Q: Which surface of the target does this binder cover?

A: The target is bacterial large ribosomal subunit protein uL18, and the binder, a 65-residue helical miniprotein, lays two helices across its strands and adjoining loops. All structures and binding effects here come from computation, not measurement.

Q: The target sequence is: MFKKVDRKASRQKKQMSIRNKISGTPERPRLSVFRSNTNIFAQLIDDVNGVTLVSASTIDKALKGSIANGGNIEAAKAVGKAIAERAKEKGIDAIVFDRSGYKYTGRVAALADAAREAGLSF

The starting binder is: SEEEEEDFIEAMLEELRRSSVREARRSFEVLAEGLTDDPERVRELLERFIRRARERGLLGEEDDQ

Co-folded model of the target and the binder:
């Protein structure tokens, strides 16, 4: 057992849990989702290098023509499909889903489910 | 449209509360490409985002660099 406990043990456990849940890599980037009143946005983030590898949103020109309302479940599914397709084009098959910002319900869940159905493993 | 730009900026201000400033700026630049192909417009939008973040007390001194 190594000794990294000059800090309190509870702080160390918290840090480890946060890293395990929200850290992305180039091989398994972090799927980060956030939303506004009328839009939803998704990114695949490499936290090692601090860059976004892939993104998709309801404001993308490629998606605007097929989406009448960016604030609903169907729009979230379209973004989920788009980010999965764009990830596949870059050779990304596996990701880690970041749930720390929003509840896994509604539009966020629909996006994640559509991404999984389109071929992302998580 | 200006409503889309405002909605985007507000969403990014909320994201800044839970991410680092550098991550938020990078995300802003990447996602703003969906709004416009004009890099000068992206720069204008980013400046508006930063100005509003300062007004709301979401930025520290390191962000003035």

Does the binder replacement Ser19→Val leave the target more firmly bound?

A: No, it is predicted to be held about as firmly, so the start remains the running best. This loop serine has no steady contact, and valine only grazes target Gly50. The pose shifts, gaining a salt bridge to target Arg19 but losing a hydrogen bond to target Asn39.

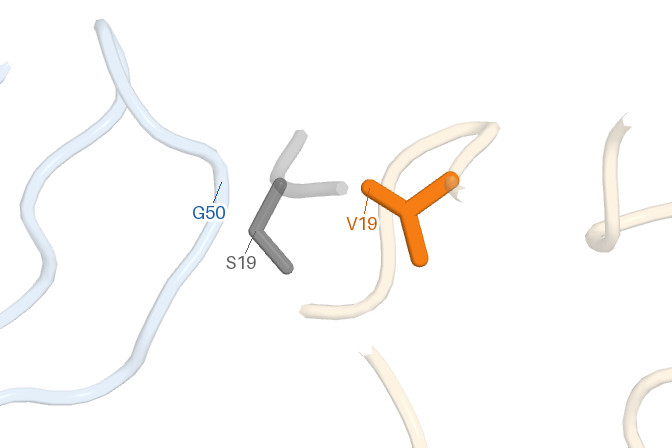
Ser19→Val beside target Gly50, with the old side chain gray, the new one orange and target residues blue. Here and below, any dashes link polar atoms that lie close in one sampled model; some don't hold up in repeat predictions, and the text doesn't count them.

Q: Does Ala11→Tyr + Arg26→Leu strengthen the binder's hold?

A: No, modelled binding stays roughly where it was, and neither is kept. In helix 1, tyrosine adds hydrogen bonds to target Ser32 and Gln43, while in helix 2, leucine loses arginine's bond to the backbone of target Gly50. The effects may cancel.

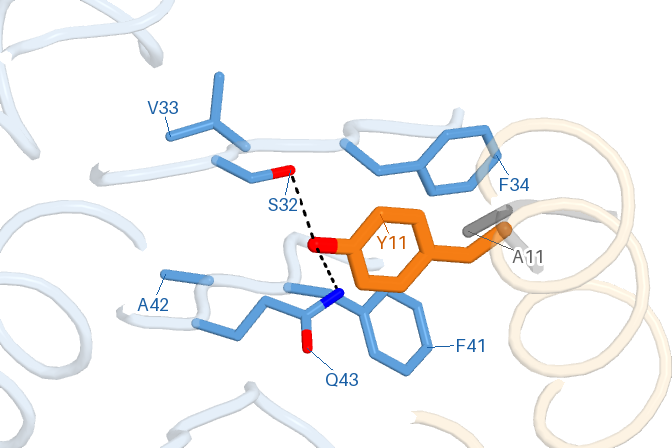
Ala11→Tyr among target Ser32, Phe34, Phe41 and Gln43.

Q: Does Glu15→Trp + Asp37→Tyr improve affinity?

A: No, predicted affinity drops. Tryptophan extends packing from target Phe34 to Gln43 and Ile45, but the loop tyrosine merely rests against target Lys61, where aspartate forms a salt bridge. Losing that charge pair may outweigh the added packing.

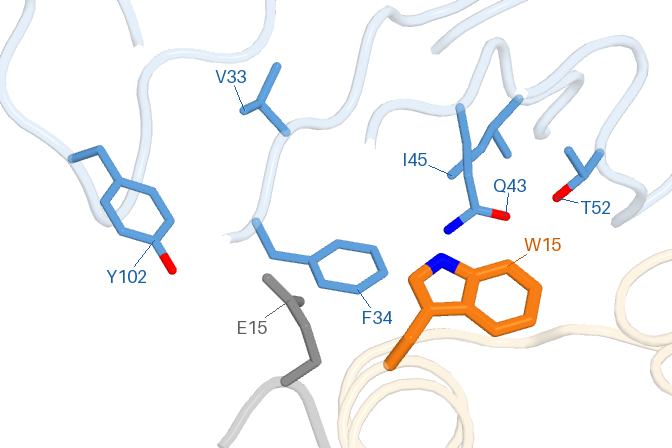
Glu15→Trp near target Phe34, Gln43 and Ile45.

Q: Does Phe8→Tyr improve complementarity at the interface?

A: No, computed binding is essentially unchanged, so phenylalanine stays. The helix 1 ring still meets target Phe41 and now reaches Ile59, but the pose shifts, trading some contacts for others.

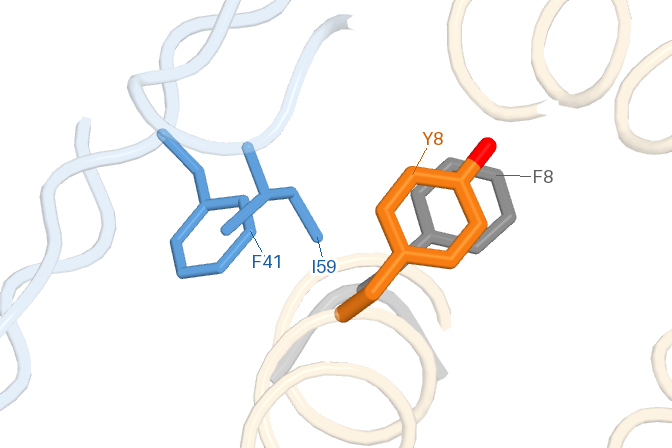
Phe8→Tyr with target Phe41 and Ile59.

Q: Is binding lost with Asp7→Ile + Gly34→Ile?

A: Yes, predicted binding declines sharply, and the variant cannot be placed reliably. Isoleucine cannot make aspartate's hydrogen bonds to target Ser36, Thr38 and Asn39, and it may crowd the target's Ile59 to Lys61 loop, which glycine just brushes. Either could be responsible.

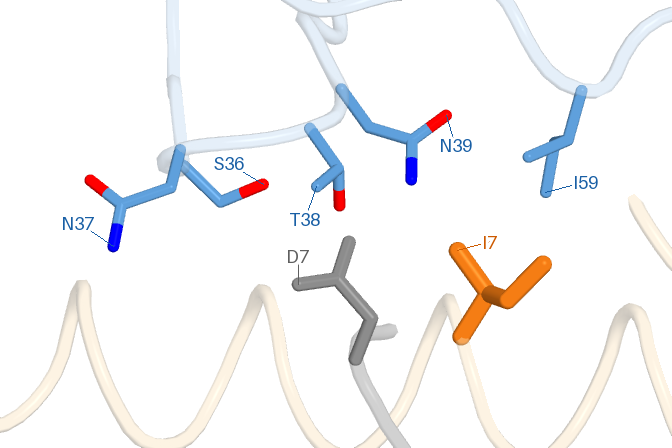
Asp7→Ile with target Ser36, Thr38 and Asn39.

Q: Does Leu31→Phe + Leu35→Met hold the target more firmly than the running best does?

A: Yes, more firmly in the prediction, and this becomes the running best. In helix 2, phenylalanine keeps leucine's contacts with target Phe34, Phe41 and Gln43 and adds Ala42, Ser55 and Ser57. Methionine, like leucine, lies against target Ile59. The broad ring plausibly covers the strands better, though neither replacement appears alone.

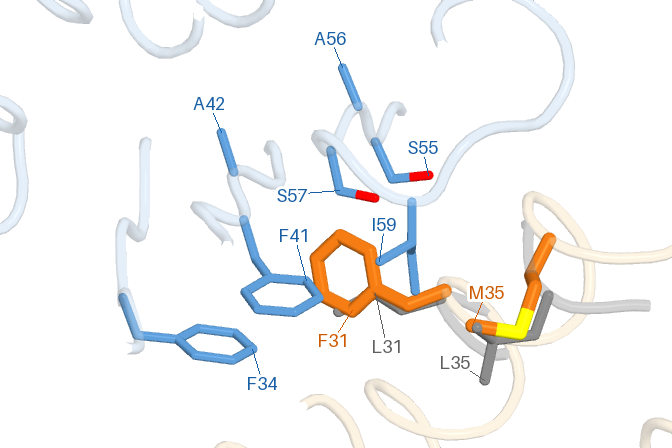
Leu31→Phe + Leu35→Met with target Phe34, Phe41, Ser55, Ser57 and Ile59.

Q: Does Ala11→Asp + Val30→Ala strengthen binding?

A: No, it is expected to stay about level, and neither is kept. Aspartate trades alanine's contact with target Phe34 for hydrogen bonds to Ser36 and Asn39, but the pose shifts and binder Asp7 loses its bonds to target Ser36 and Thr38. The smaller binder Ala30 still touches target Thr52.

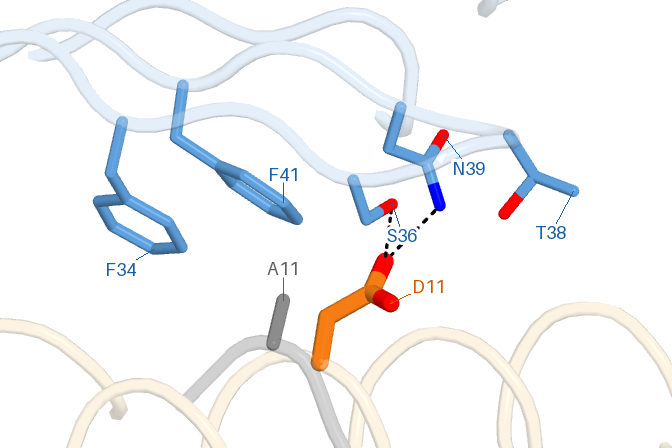
Ala11→Asp near target Ser36, Asn39 and Phe41.

Q: Does Glu15→Tyr improve affinity for the target?

A: Yes, predicted affinity improves, and tyrosine joins the running best. It keeps the contact with target Phe34 and adds hydrogen bonds to Ser32 and Gln43. A ring tipped with a hydroxyl seems suited to this partly aromatic, partly polar patch.

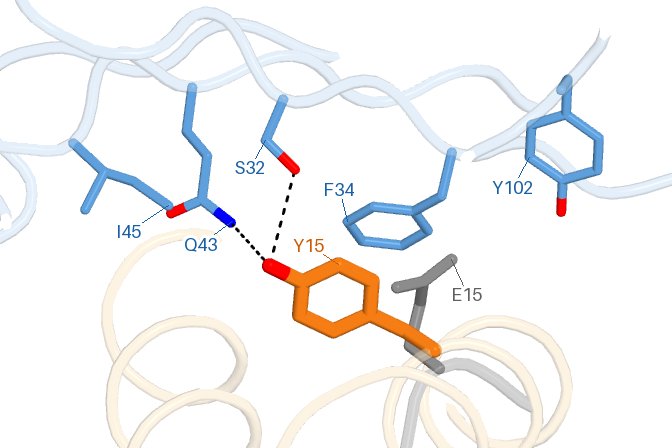
Glu15→Tyr with target Ser32, Phe34 and Gln43.

Q: Does Ala11→Leu + Met12→Arg make the surfaces fit better?

A: No, modelled binding worsens greatly, with no dependable placement. Both original residues lie against target Phe34. Burying a charge there may be costly, or leucine may fit poorly, but there are no new contacts to settle it.

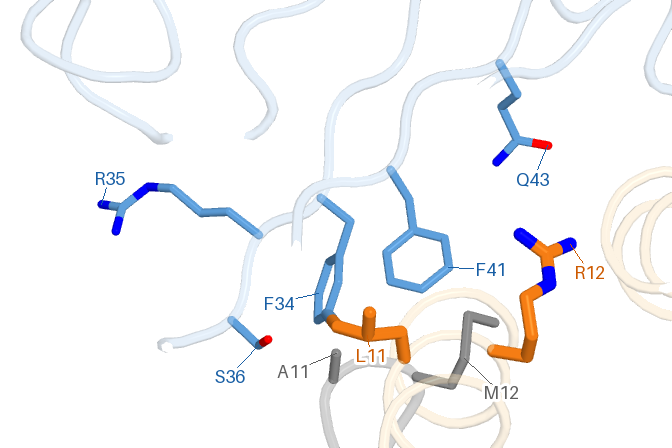
Ala11→Leu + Met12→Arg with target Phe34, Ser36 and Phe41.

Q: Is binding lost with Ala11→Asp + Arg52→Leu?

A: No, a gain is predicted, and both carry forward. Aspartate again bonds to target Ser36 and Asn39 at the expense of binder Asp7's bonds, and binder Glu14 now meets target Phe34. Position 52, in binder helix 3, has no steady contact either way. Unlike the earlier aspartate variant, this one has Tyr15, Val30 and Leu52, so the source of the gain is unclear.

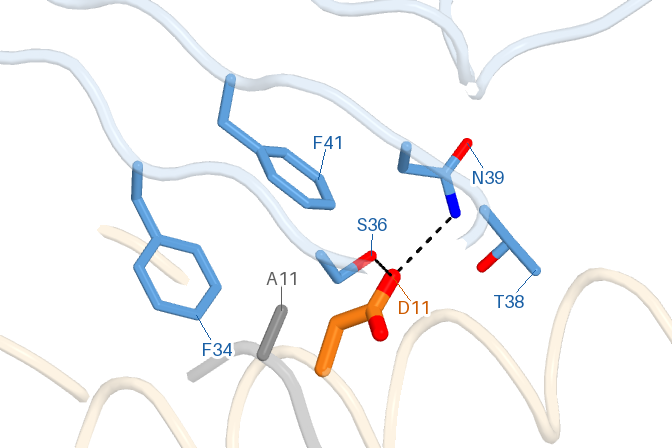
Ala11→Asp among target Phe34, Ser36 and Asn39.

Q: Does Glu14→Lys + Phe31→Asp leave the target more firmly bound?

A: No, far less firmly by prediction, and no reliable arrangement emerges. Aspartate puts a charge where the ring covers target Phe41 and its neighbours, a likely penalty, though reversing the charge beside target Phe34 may contribute.

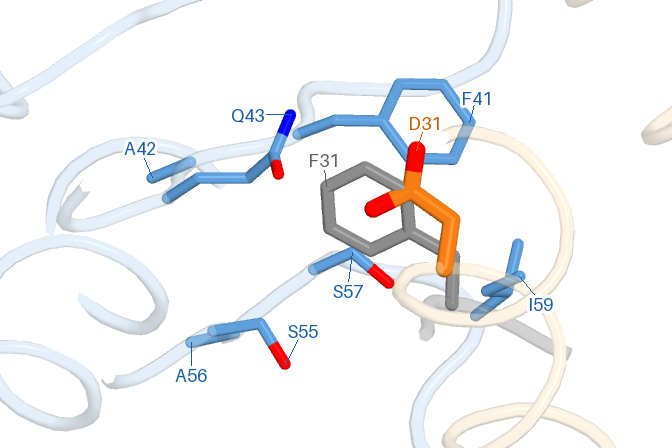
Phe31→Asp laid onto the earlier pose, with target Phe41, Gln43 and Ser55.

Q: Does Asp11→Asn + Ser27→Asp strengthen the hold?

A: No, computed binding gets weaker. Asparagine preserves the bonds to target Ser36 and Asn39, and the new aspartate preserves serine's bond to target Gln43. Binder Arg26 slips off target Val51, but the contacts explain little; partly burying a charge at binder position 27 might be the cost.

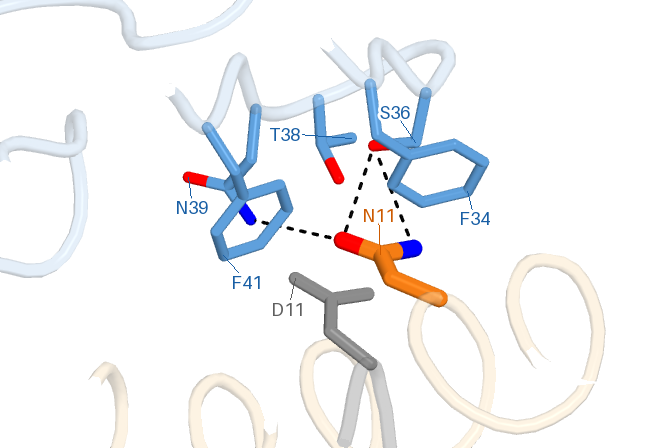
Asp11→Asn with target Ser36, Asn39 and Phe41.

Q: Does Glu23→Arg + Gly34→Ile raise affinity?

A: No, predicted affinity drops steeply. Arginine brings a positive charge close to target Arg30. Isoleucine leans on target Asp60, and glycine's backbone hydrogen bond with target Lys61 disappears. Repulsion and crowding could both matter.

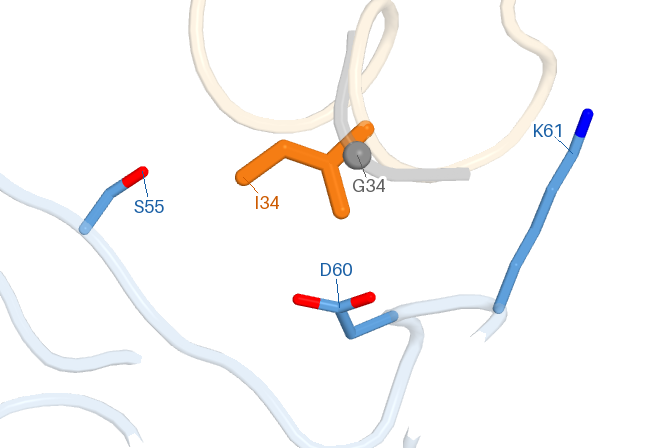
Gly34→Ile beside target Asp60 and Lys61.

Q: Does Arg18→Lys + Ser27→Leu improve complementarity?

A: No, modelled binding is much worse. Lysine loses arginine's contact with target Phe34 and its bond to the target's Ser100 backbone. Leucine exchanges the hydrogen bond to target Gln43 for packing against Phe34 and Phe41. The pose shifts and the backbone bond to target Lys61 breaks, suggesting helix 2 sits less well.

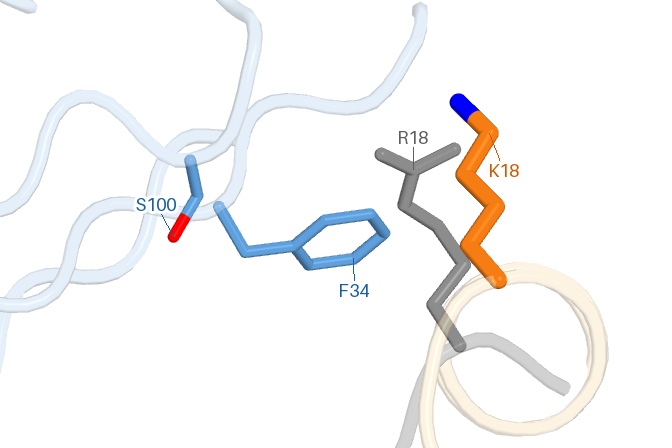
Arg18→Lys with target Phe34 and Ser100.

Q: Is binding lost with Arg26→Tyr + Ser27→Thr?

A: Yes, it is expected to decline. Tyrosine stays against target Val51 and bonds to the Thr52 backbone, but gives up Gly50. Threonine hardly meets target Gln43, perhaps because its extra methyl disturbs the hydrogen bond serine makes.

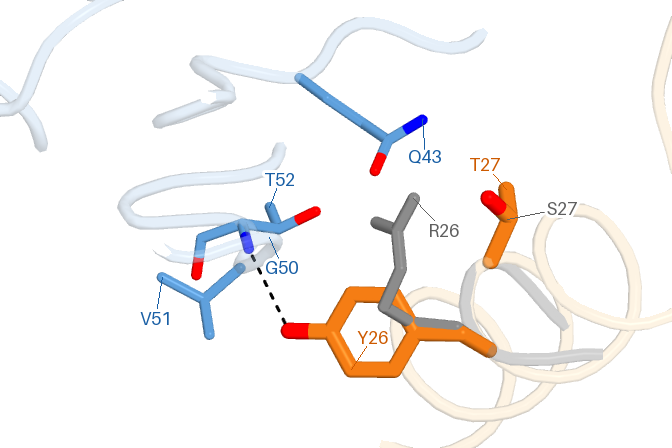
Arg26→Tyr + Ser27→Thr with target Gln43, Gly50, Val51 and Thr52.

Q: Does Ser19→Val + Phe49→Tyr hold the target more firmly?

A: Yes, the predicted hold is firmer, and both join the running best. Neither the loop position nor the helix 3 position steadily touches the target, before or after, yet binder Met12 gains contact with target Phe34 and Phe41. The effect may be indirect. Valine alone is neutral in the starting binder, but that does not isolate tyrosine here.

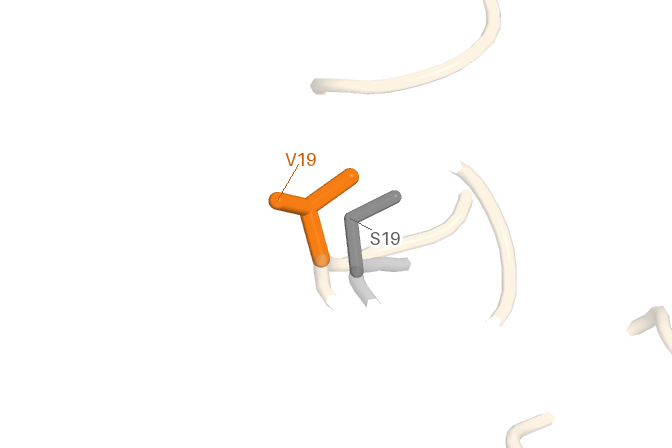
Ser19→Val, with no target residue near enough to draw.

Q: Does Asp11→His + Glu47→Arg strengthen binding?

A: No, computed binding gets far weaker. Histidine touches target Phe34 but loses the bonds to Ser36 and Asn39. The pose shifts, and binder Arg18 loses a bond to target Tyr102. Binder position 47 stays out of steady contact, making histidine the likelier cause, though unproven.

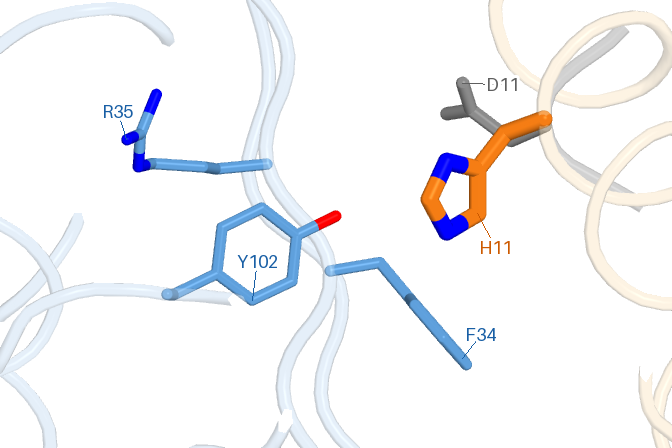
Asp11→His with target Phe34, Arg35 and Tyr102.

Q: Does Ser27→Tyr improve affinity?

A: No, predicted affinity drops. The ring lies against target Gln43 and Ile45, but serine's hydrogen bond goes, as does the salt bridge from binder Glu23 to target Arg30. Extra packing apparently fails to repay those losses.

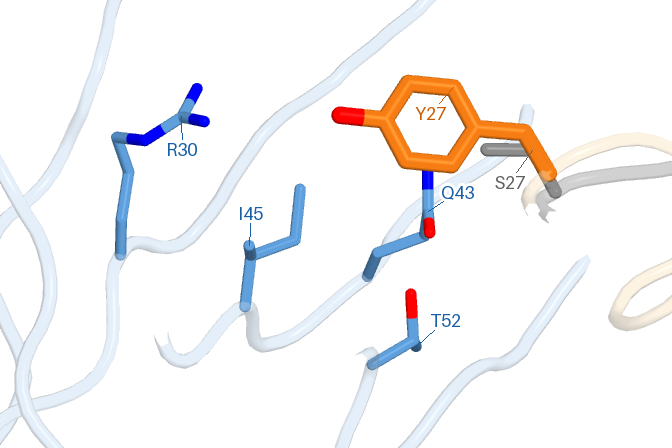
Ser27→Tyr among target Arg30, Gln43 and Ile45.

Q: Does Ser20→Arg + Asp63→Glu improve the fit?

A: No, modelled binding is about the same, and the running best stands. Neither loop position makes a lasting target contact, before or after.

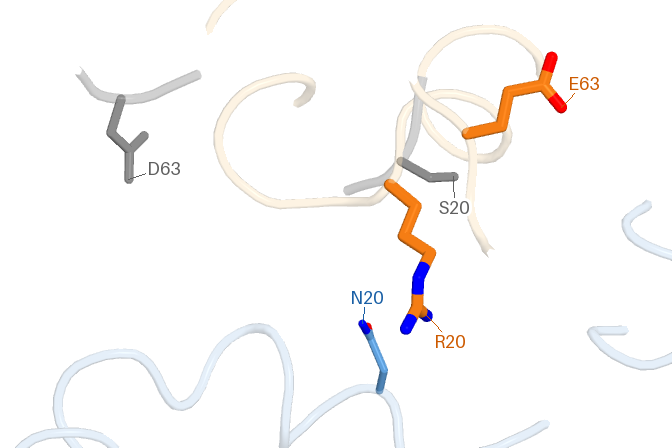
Ser20→Arg + Asp63→Glu with target Asn20.

Q: Which design is best overall?

A: It carries Ala11→Asp + Glu15→Tyr + Ser19→Val + Leu31→Phe + Leu35→Met + Phe49→Tyr + Arg52→Leu. It is predicted to bind far better than the start, with a confidently modelled interface.

Its sequence is: SEEEEEDFIEDMLEYLRRVSVREARRSFEVFAEGMTDDPERVRELLERYIRLARERGLLGEEDDQ

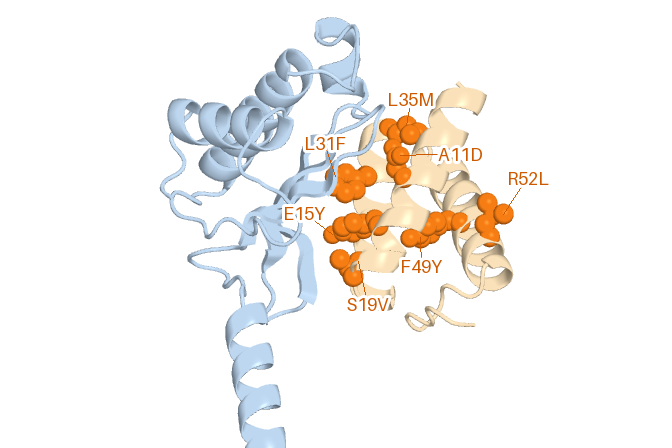
The final complex, target pale blue and binder pale orange, with side chains that differ from the start as orange spheres.

Q: What does this target want from a binder?

A: The predictions favor aromatic and nonpolar cover for target Phe34, Phe41 and Ile59, supplied by binder Phe8, Met12, Tyr15, Phe31 and Met35. Only Tyr15 shows a gain on its own, and its hydrogen bonds are absent from the final model.

Around that core they favor short polar side chains, with binder Asp11 facing target Ser36 and Asn39, and binder Ser27 facing target Gln43. Binder Arg18 and Arg26 add hydrogen bonds, while binder Glu4, Glu23 and Asp37 pair with target Lys64, Arg30 and Lys61, respectively.

They disfavor enlarging binder Ser27. Judging only from paired replacements, they also disfavor bulk at binder Gly34, charge at positions 12 and 31, and a positive side chain facing target Arg30.